# Side-chain variation in a minibinder against a Gp6-like connector protein

The target was the Gp6-like head-tail connector protein from Bacilli.

Target sequence: MAFEINIIDRVRTRIPEIGSDLIYELETTALDRIKLRLGLTEFPIELNSIAVEVICAMYNRSFREGVKTEGVDTFSITFVDDILKEYETEFSRYLAIKEKQANTNRGVLRFL

Starting minibinder sequence: DLRRRIGELQNRILAAQFYLARIKRENEAAGRTDYKGDYARRHRELMAMIRELRRLEAELAELEAASQ

Computed backbone of the complex, before any changes:
């Protein structure tokens, strides 16, 4: 029987003190921003490990920048977008793999 | 203790900040505007939590100075 480790359980392992409402909102925000950045409608399991890292980075950075400001909207998006830039290579690799798979299914031959 | 209370409040504040940013984004993307009364109420609650956090941080700083 395969055992799936969900994103929330993995985040709680790394940050045992994280509050339940906070981890939920961080997960929701991270997955939404990643899906938007990559043009996806559903979050793929292949990106779960990156999601865990992004959520943990958001948590650590939030105490340095988020609580110090009374702003709500623009500041929280800035945090996430800055963190996601560090994963641009991995996101690009994921998209290239998916493009290659799609082209193979349409009969287009790709080299490399 | 005071450090624990501060940490718990920080978690609640950040959760509220991310929640309100999300709700505004989702409703604006859907063209809905009826959320704004509830948003304003929750924003006031967030400001109250931030004021409480500042009060607790000042109390902690006073205790730490006394124990220097």
């Amino acid at each position: 029987m395969a055992f799936e480790i969900n994103i929330i359980d993995r985040v709680r392992t790394r940050i045992p003190e994280i509050g339940s409402d906070l981890i939920y909102e961080l997960e929701t925000t991270a997955l939404d921003r990643i899906k938007l950045r990559l043009g996806l409608t559903e979050f793929p399991i292949e990106l779960n490990s990156i999601a865990v890292e992004v959520i943990c980075a958001m948590y650590n950075r939030s105490f340095r920048e988020g609580v110090k400001t009374e702003g709500v909207d623009t500041f929280s998006i800035t945090f996430v977008d800055d963190i996601l830039k560090e994963y641009e290579t991995e996101f690009s690799r994921y998209l290239a793999i998916k493009e290659k798979q799609a082209n193979t299914n349409r009969g287009v031959l790709r080299f490399l | 203790d005071l450090r624990r209370r501060i940490g718990e409040l920080q978690n609640r504040i950040l959760a509220a900040q991310f929640y309100l940013a999300r709700i505004k984004r989702e409703n604006e993307a859907a063209g809905r505007t009826d959320y704004k009364g509830d948003y304003a109420r929750r924003h006031r609650e967030l400001m109250a939590m931030i004021r409480e956090l500042r009060r607790l941080e000042a109390e902690l700083a006073e205790l730490e100075a006394a124990s220097q």

All structures and binding effects described here were computed, and none was measured.

## The first helix and its contact face

The first variant, N11->S + L20->F + A21->M, was a poorer predicted binder than the starting design, which remained the template for further swaps. Binder N11 had hydrogen-bonded to the backbone of target G19, while binder L20 rested on target V72 and A21 only grazed it. The variant could not be placed reliably, leaving its contacts unknown.

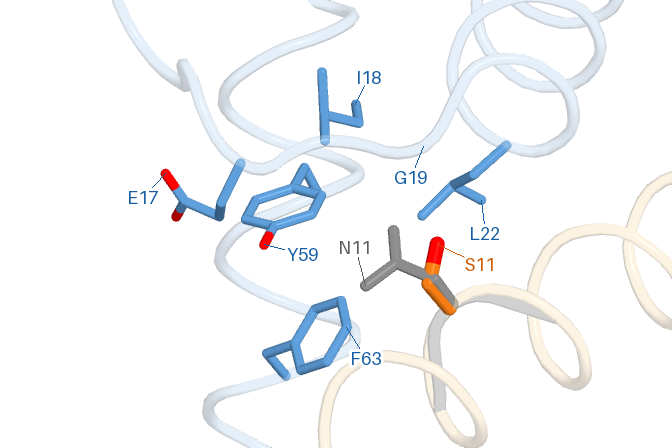
N11->S near target G19 and L22, with the old side chain gray, the new one orange and target residues blue. These views use one predicted model apiece and draw its polar contacts as dashes; the text counts only contacts that most of the models share.

G7->F + Q17->M increased predicted affinity and became the template. Where glycine had made no steady contact, phenylalanine reached target E17 and F63. Methionine traded glutamine's hydrogen bonds to the target backbone at G66, T69 and G71 for packing against V67 and F75. Added nonpolar contact plausibly outweighed the lost bonds, although neither swap was tested alone.

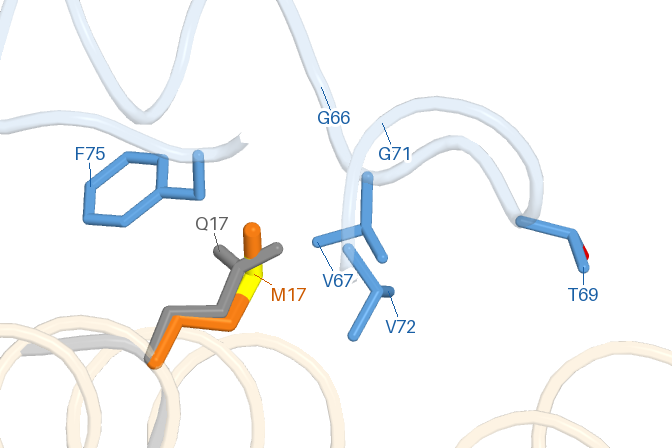
Q17->M among target G66, V67, T69, G71 and F75.

With F7->N + N11->R + A15->Q, predicted affinity decreased sharply, and no dependable pose emerged. The swaps removed the new ring and the asparagine bonded to target G19. They also enlarged an alanine lying against target D21 and L22, where room may have been limited.

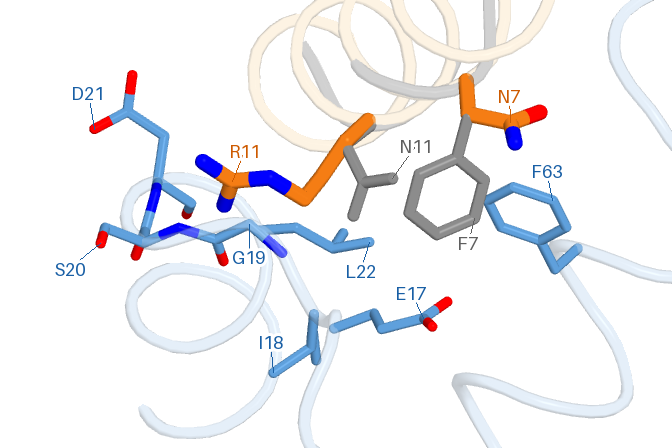
N11->R and F7->N, laid onto the template's pose, near target E17, G19 and F63.

L14->N + A15->M came out far behind in the prediction. Binder L14 had nestled against target L22, S62 and F63, a largely nonpolar patch probably ill suited to an amide. Crowding at binder position 15 was also possible, but the variant's placement was too uncertain to tell.

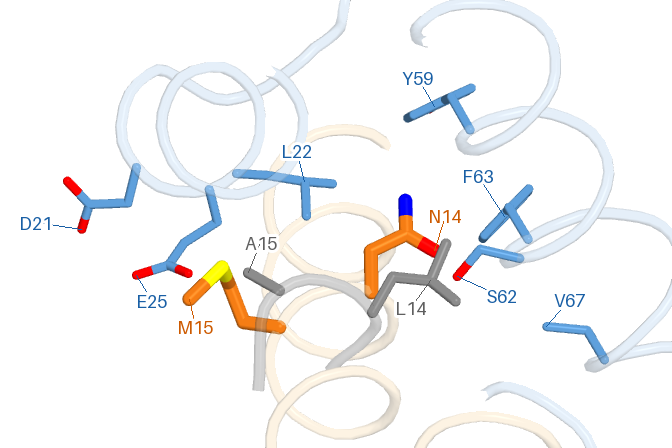
L14->N and A15->M beside target D21, L22, S62 and F63.

Q10->R + I13->N + R22->V badly underperformed in silico and had no credible binding mode. In the template, Q10 and I13 touched target F63 and V67, respectively, and binder R22 formed a salt bridge with target E25. Valine could not supply that charge pair, one of several possible costs.

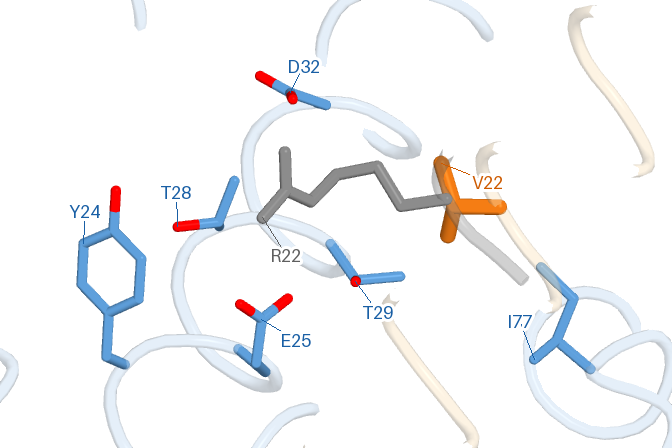
R22->V near target E25 and T28.

F18->V + I50->A was greatly inferior by the score. Binder F18 had filled a pocket lined by target L26, T29, M58, S62, F75, I77 and F79, whereas valine reached only E25 and F75. On the binder's second helix, alanine gave up the contact of I50 with target V67. Both shorter side chains presumably left nonpolar surface uncovered.

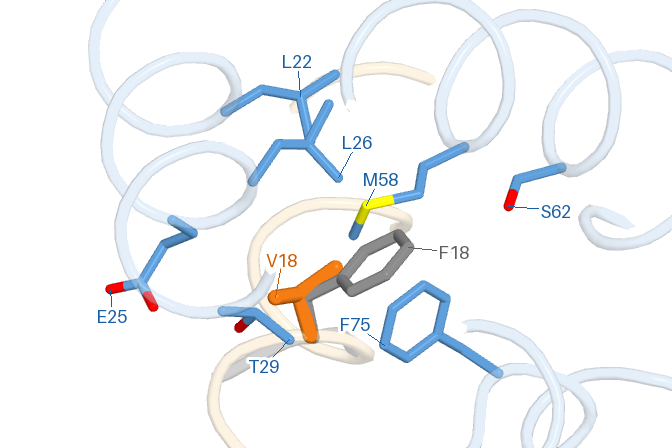
F18->V amid target E25, L26, M58 and F75.

A much poorer predicted binder resulted from N11->M + R22->N. No reliable complex was obtained, but methionine lacked the amide that had bonded to target G19, and asparagine lacked the charge that had paired with target E25. Either loss could have mattered.

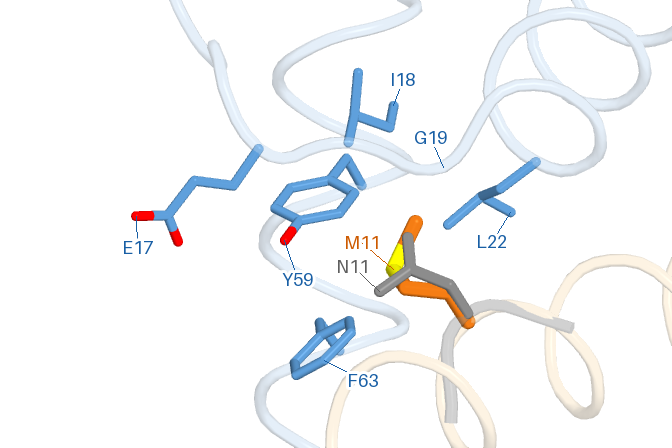
N11->M, superimposed on the template's pose, near target G19 and L22.

M17->Y + R25->K + L46->F underperformed the template in silico. Tyrosine kept methionine's contacts with target V67 and F75 and added hydrogen bonds to the target backbone at G66 and S76. Binder position 46 switched from target V72 to F75, while position 25 left target I77. Binder F7 and F18 lost touch with target F63 and F75, respectively, suggesting that the new interactions displaced more useful ones.

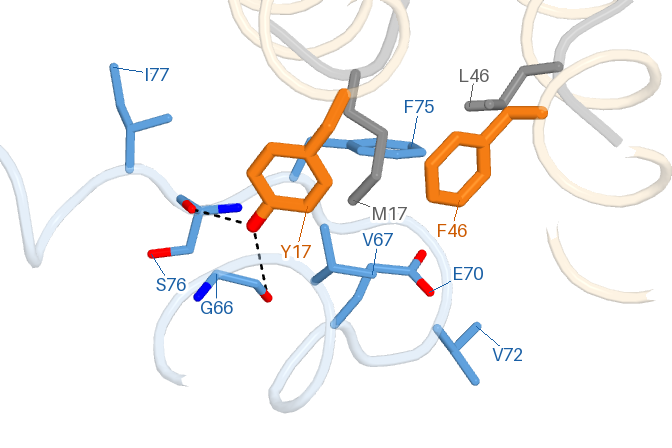
M17->Y and L46->F with target G66, V72, F75 and S76.

Predicted affinity decreased steeply for R5->V + N11->A + A65->D, and the pose became uncertain. Of the replaced residues, only N11 had steadily touched the target. This pointed to its bond with target G19, although the other swaps might have affected the binder's own helices.

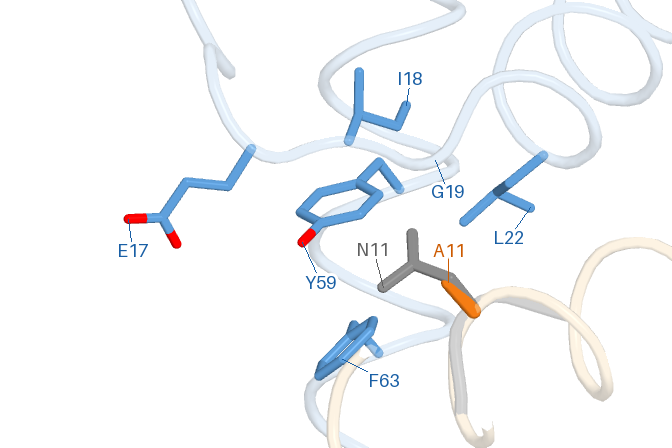
N11->A, overlaid on the template's pose, beside target G19 and L22.

## The pocket around target M58 and the neighbouring loop

F18->I + I50->K fell far behind in the prediction, without a trustworthy pose. Branched isoleucine probably could not span the pocket between target L26 and F79 as the ring had. Lysine, meanwhile, brought a charge to a position that had rested on nonpolar target V67.

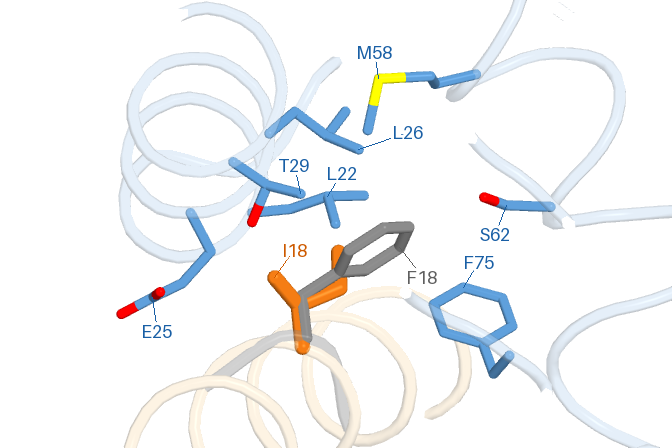
F18->I among target L26, T29, M58 and F75.

L14->F + Y35->W outperformed the template in silico, and both swaps were carried forward. Phenylalanine retained leucine's contacts with target L22, S62 and F63 and extended to G66 and V67. Binder K24 also regained a salt bridge with target D73. Neither residue at binder position 35 steadily touched the target, so the broader reach of F14 was the likelier, though unproven, cause.

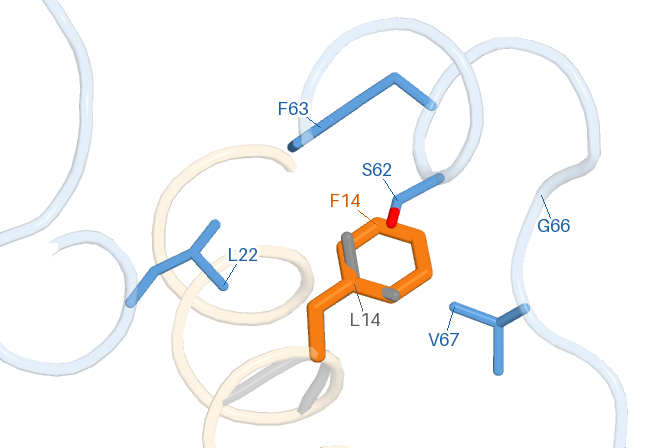
L14->F against target L22, S62, F63, G66 and V67.

K24->D + M47->S left predicted affinity essentially unchanged, and the template was kept. Aspartate gave up the salt bridge with target D73, and serine only brushed target V72, against which methionine had packed. Neither interaction appeared to be essential.

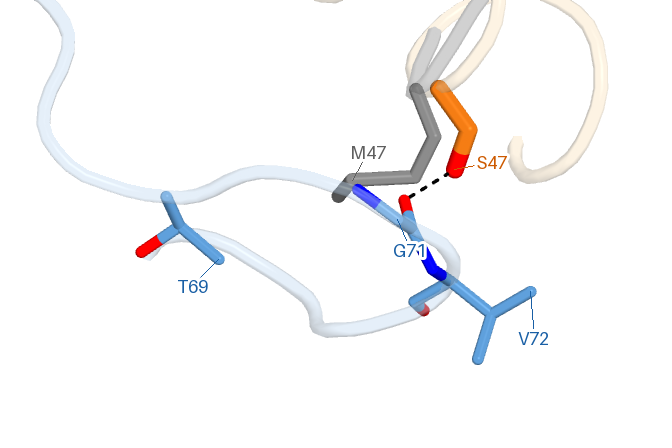
M47->S near target T69, G71 and V72.

F14->Y + F18->V made a far poorer predicted binder, with no well-defined placement. Valine again removed the ring from the pocket around target M58, while tyrosine added a hydroxyl at a position facing target L22 and F63. The hydroxyl's own effect could not be separated.

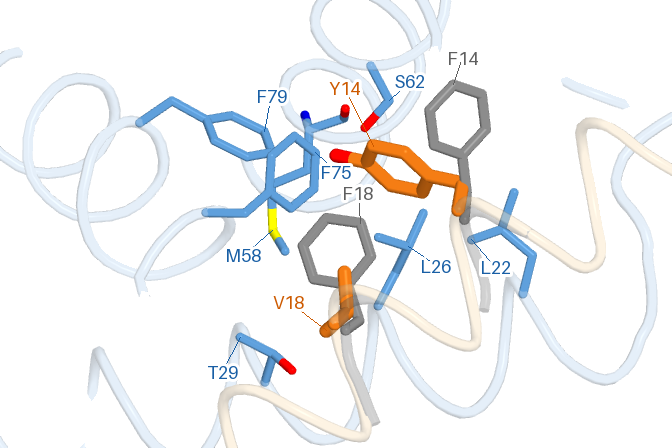
F18->V and F14->Y, laid onto the template's pose, with target L22, M58, F63 and F79.

M17->V + F18->N + M47->H was markedly inferior by the score and yielded no reliable pose. The two methionines had covered target F75 and V72, and the ring had occupied the pocket. A small polar amide was probably a poor substitute in such nonpolar surroundings.

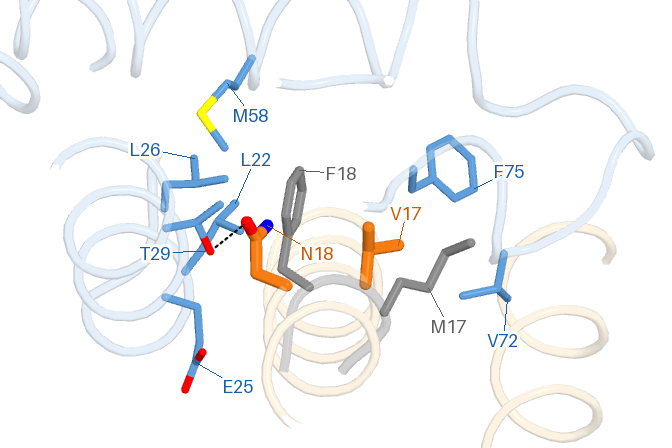
F18->N and M17->V near target L26, M58, V72 and F75.

For Q10->F + F18->Y + R25->M, predicted affinity decreased. Binder F10 lay against target S62 and F63, and M25 kept the contact with target I77 without placing a positive charge near target R33. Tyrosine stayed in the pocket and hydrogen-bonded to target S62, but no longer touched T29. Binder F14 also lost target F63, so rearranged packing may have outweighed the new bond.

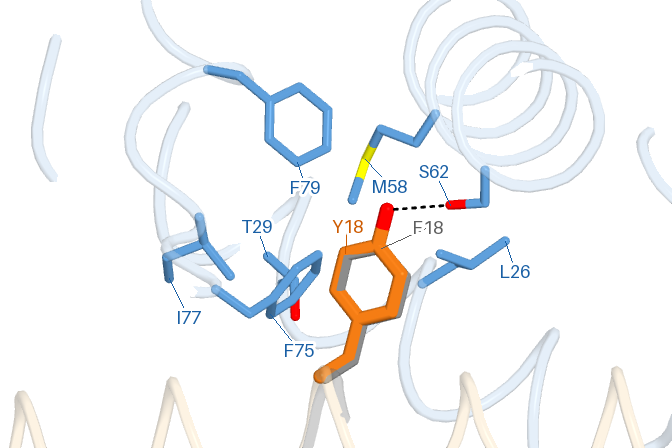
F18->Y surrounded by target L26, M58, S62, F75 and F79.

## The rim of the interface

Y19->F + L46->I came out about level in the prediction and was not adopted. The new side chains kept their predecessors' partners, target E25 and V72, respectively. The tyrosine hydroxyl and the exact branching at binder position 46 seemed to matter little.

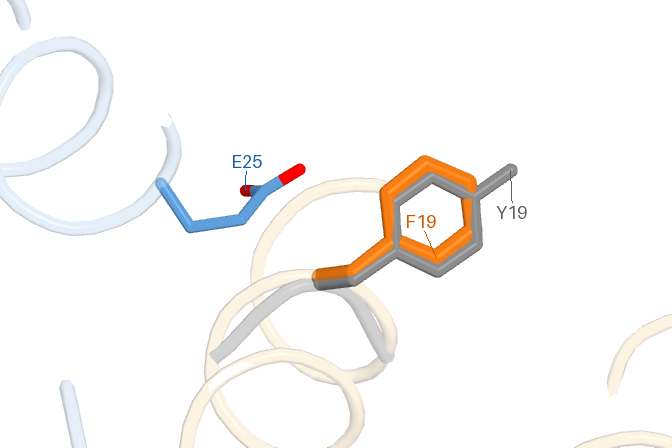
Y19->F beside target E25.

E8->D + Q10->M + G37->P was superior by the score and became the template. Methionine lay against target F63, as glutamine had, perhaps offering the ring a more compatible nonpolar surface. Binder positions 8 and 37 had no steady target contact before or after. Elsewhere, binder F18 exchanged target S76 for I77, and binder A21 met target F75. These shifts did not clearly explain the gain.

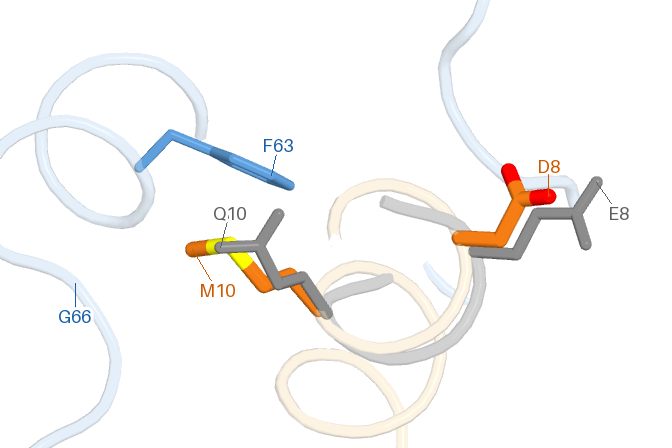
Q10->M and E8->D with target F63 and G66.

L20->Y + L46->T came out behind the new template in the prediction. Both leucines had packed against target V72. Threonine maintained contact, but tyrosine only skimmed the valine, and the more polar pair probably covered it less well.

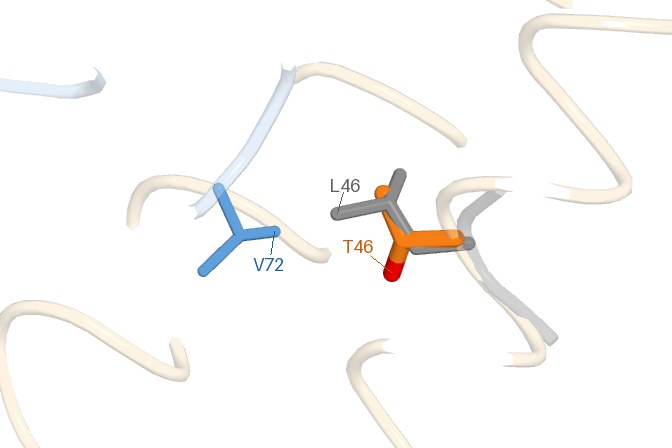
L46->T next to target V72.

## The interface as a whole

The best design carried G7->F + E8->D + Q10->M + L14->F + Q17->M + Y35->W + G37->P. It was a far better predicted binder than the starting design, and its interface was modelled with confidence.

Final sequence: DLRRRIFDLMNRIFAAMFYLARIKRENEAAGRTDWKPDYARRHRELMAMIRELRRLEAELAELEAASQ

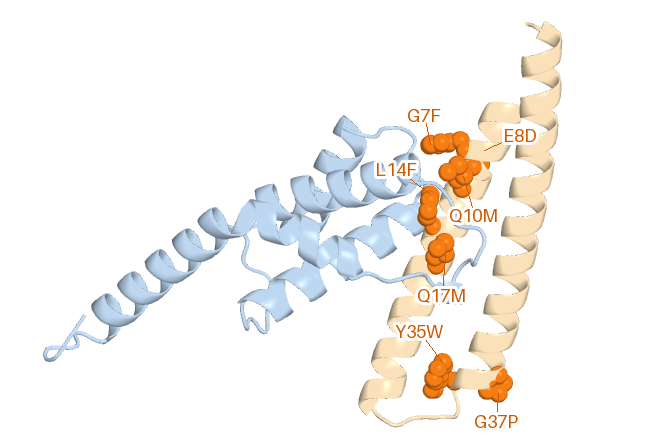
The final complex, with the target pale blue, the binder pale orange and side chains that differ from the start as orange spheres.

The predictions favored a broad nonpolar face on the binder's first helix. Phenylalanine suited position 18 in the pocket around target M58, position 14 between target L22 and V67, and position 7 against target F63. Methionines at binder positions 10 and 17 covered target F63 and F75, and alanine at position 15 fitted against target D21 and L22. Aliphatic residues at binder positions 13 and 50 met target V67, while those at 20 and 46 met target V72.

The favored designs also kept two polar links, from binder N11 to the backbone of target G19 and from binder R22 to target E25. The salt bridge to target D73 appeared dispensable.

Because swaps always came in groups, these preferences remained inferences. Within that limit, the predictions argued against replacing binder N11 or R22, shrinking F18 or making it more polar, enlarging A15, and introducing polar side chains along the nonpolar face. Additional hydrogen bonds brought no predicted benefit in the variants that also disturbed the aromatic packing.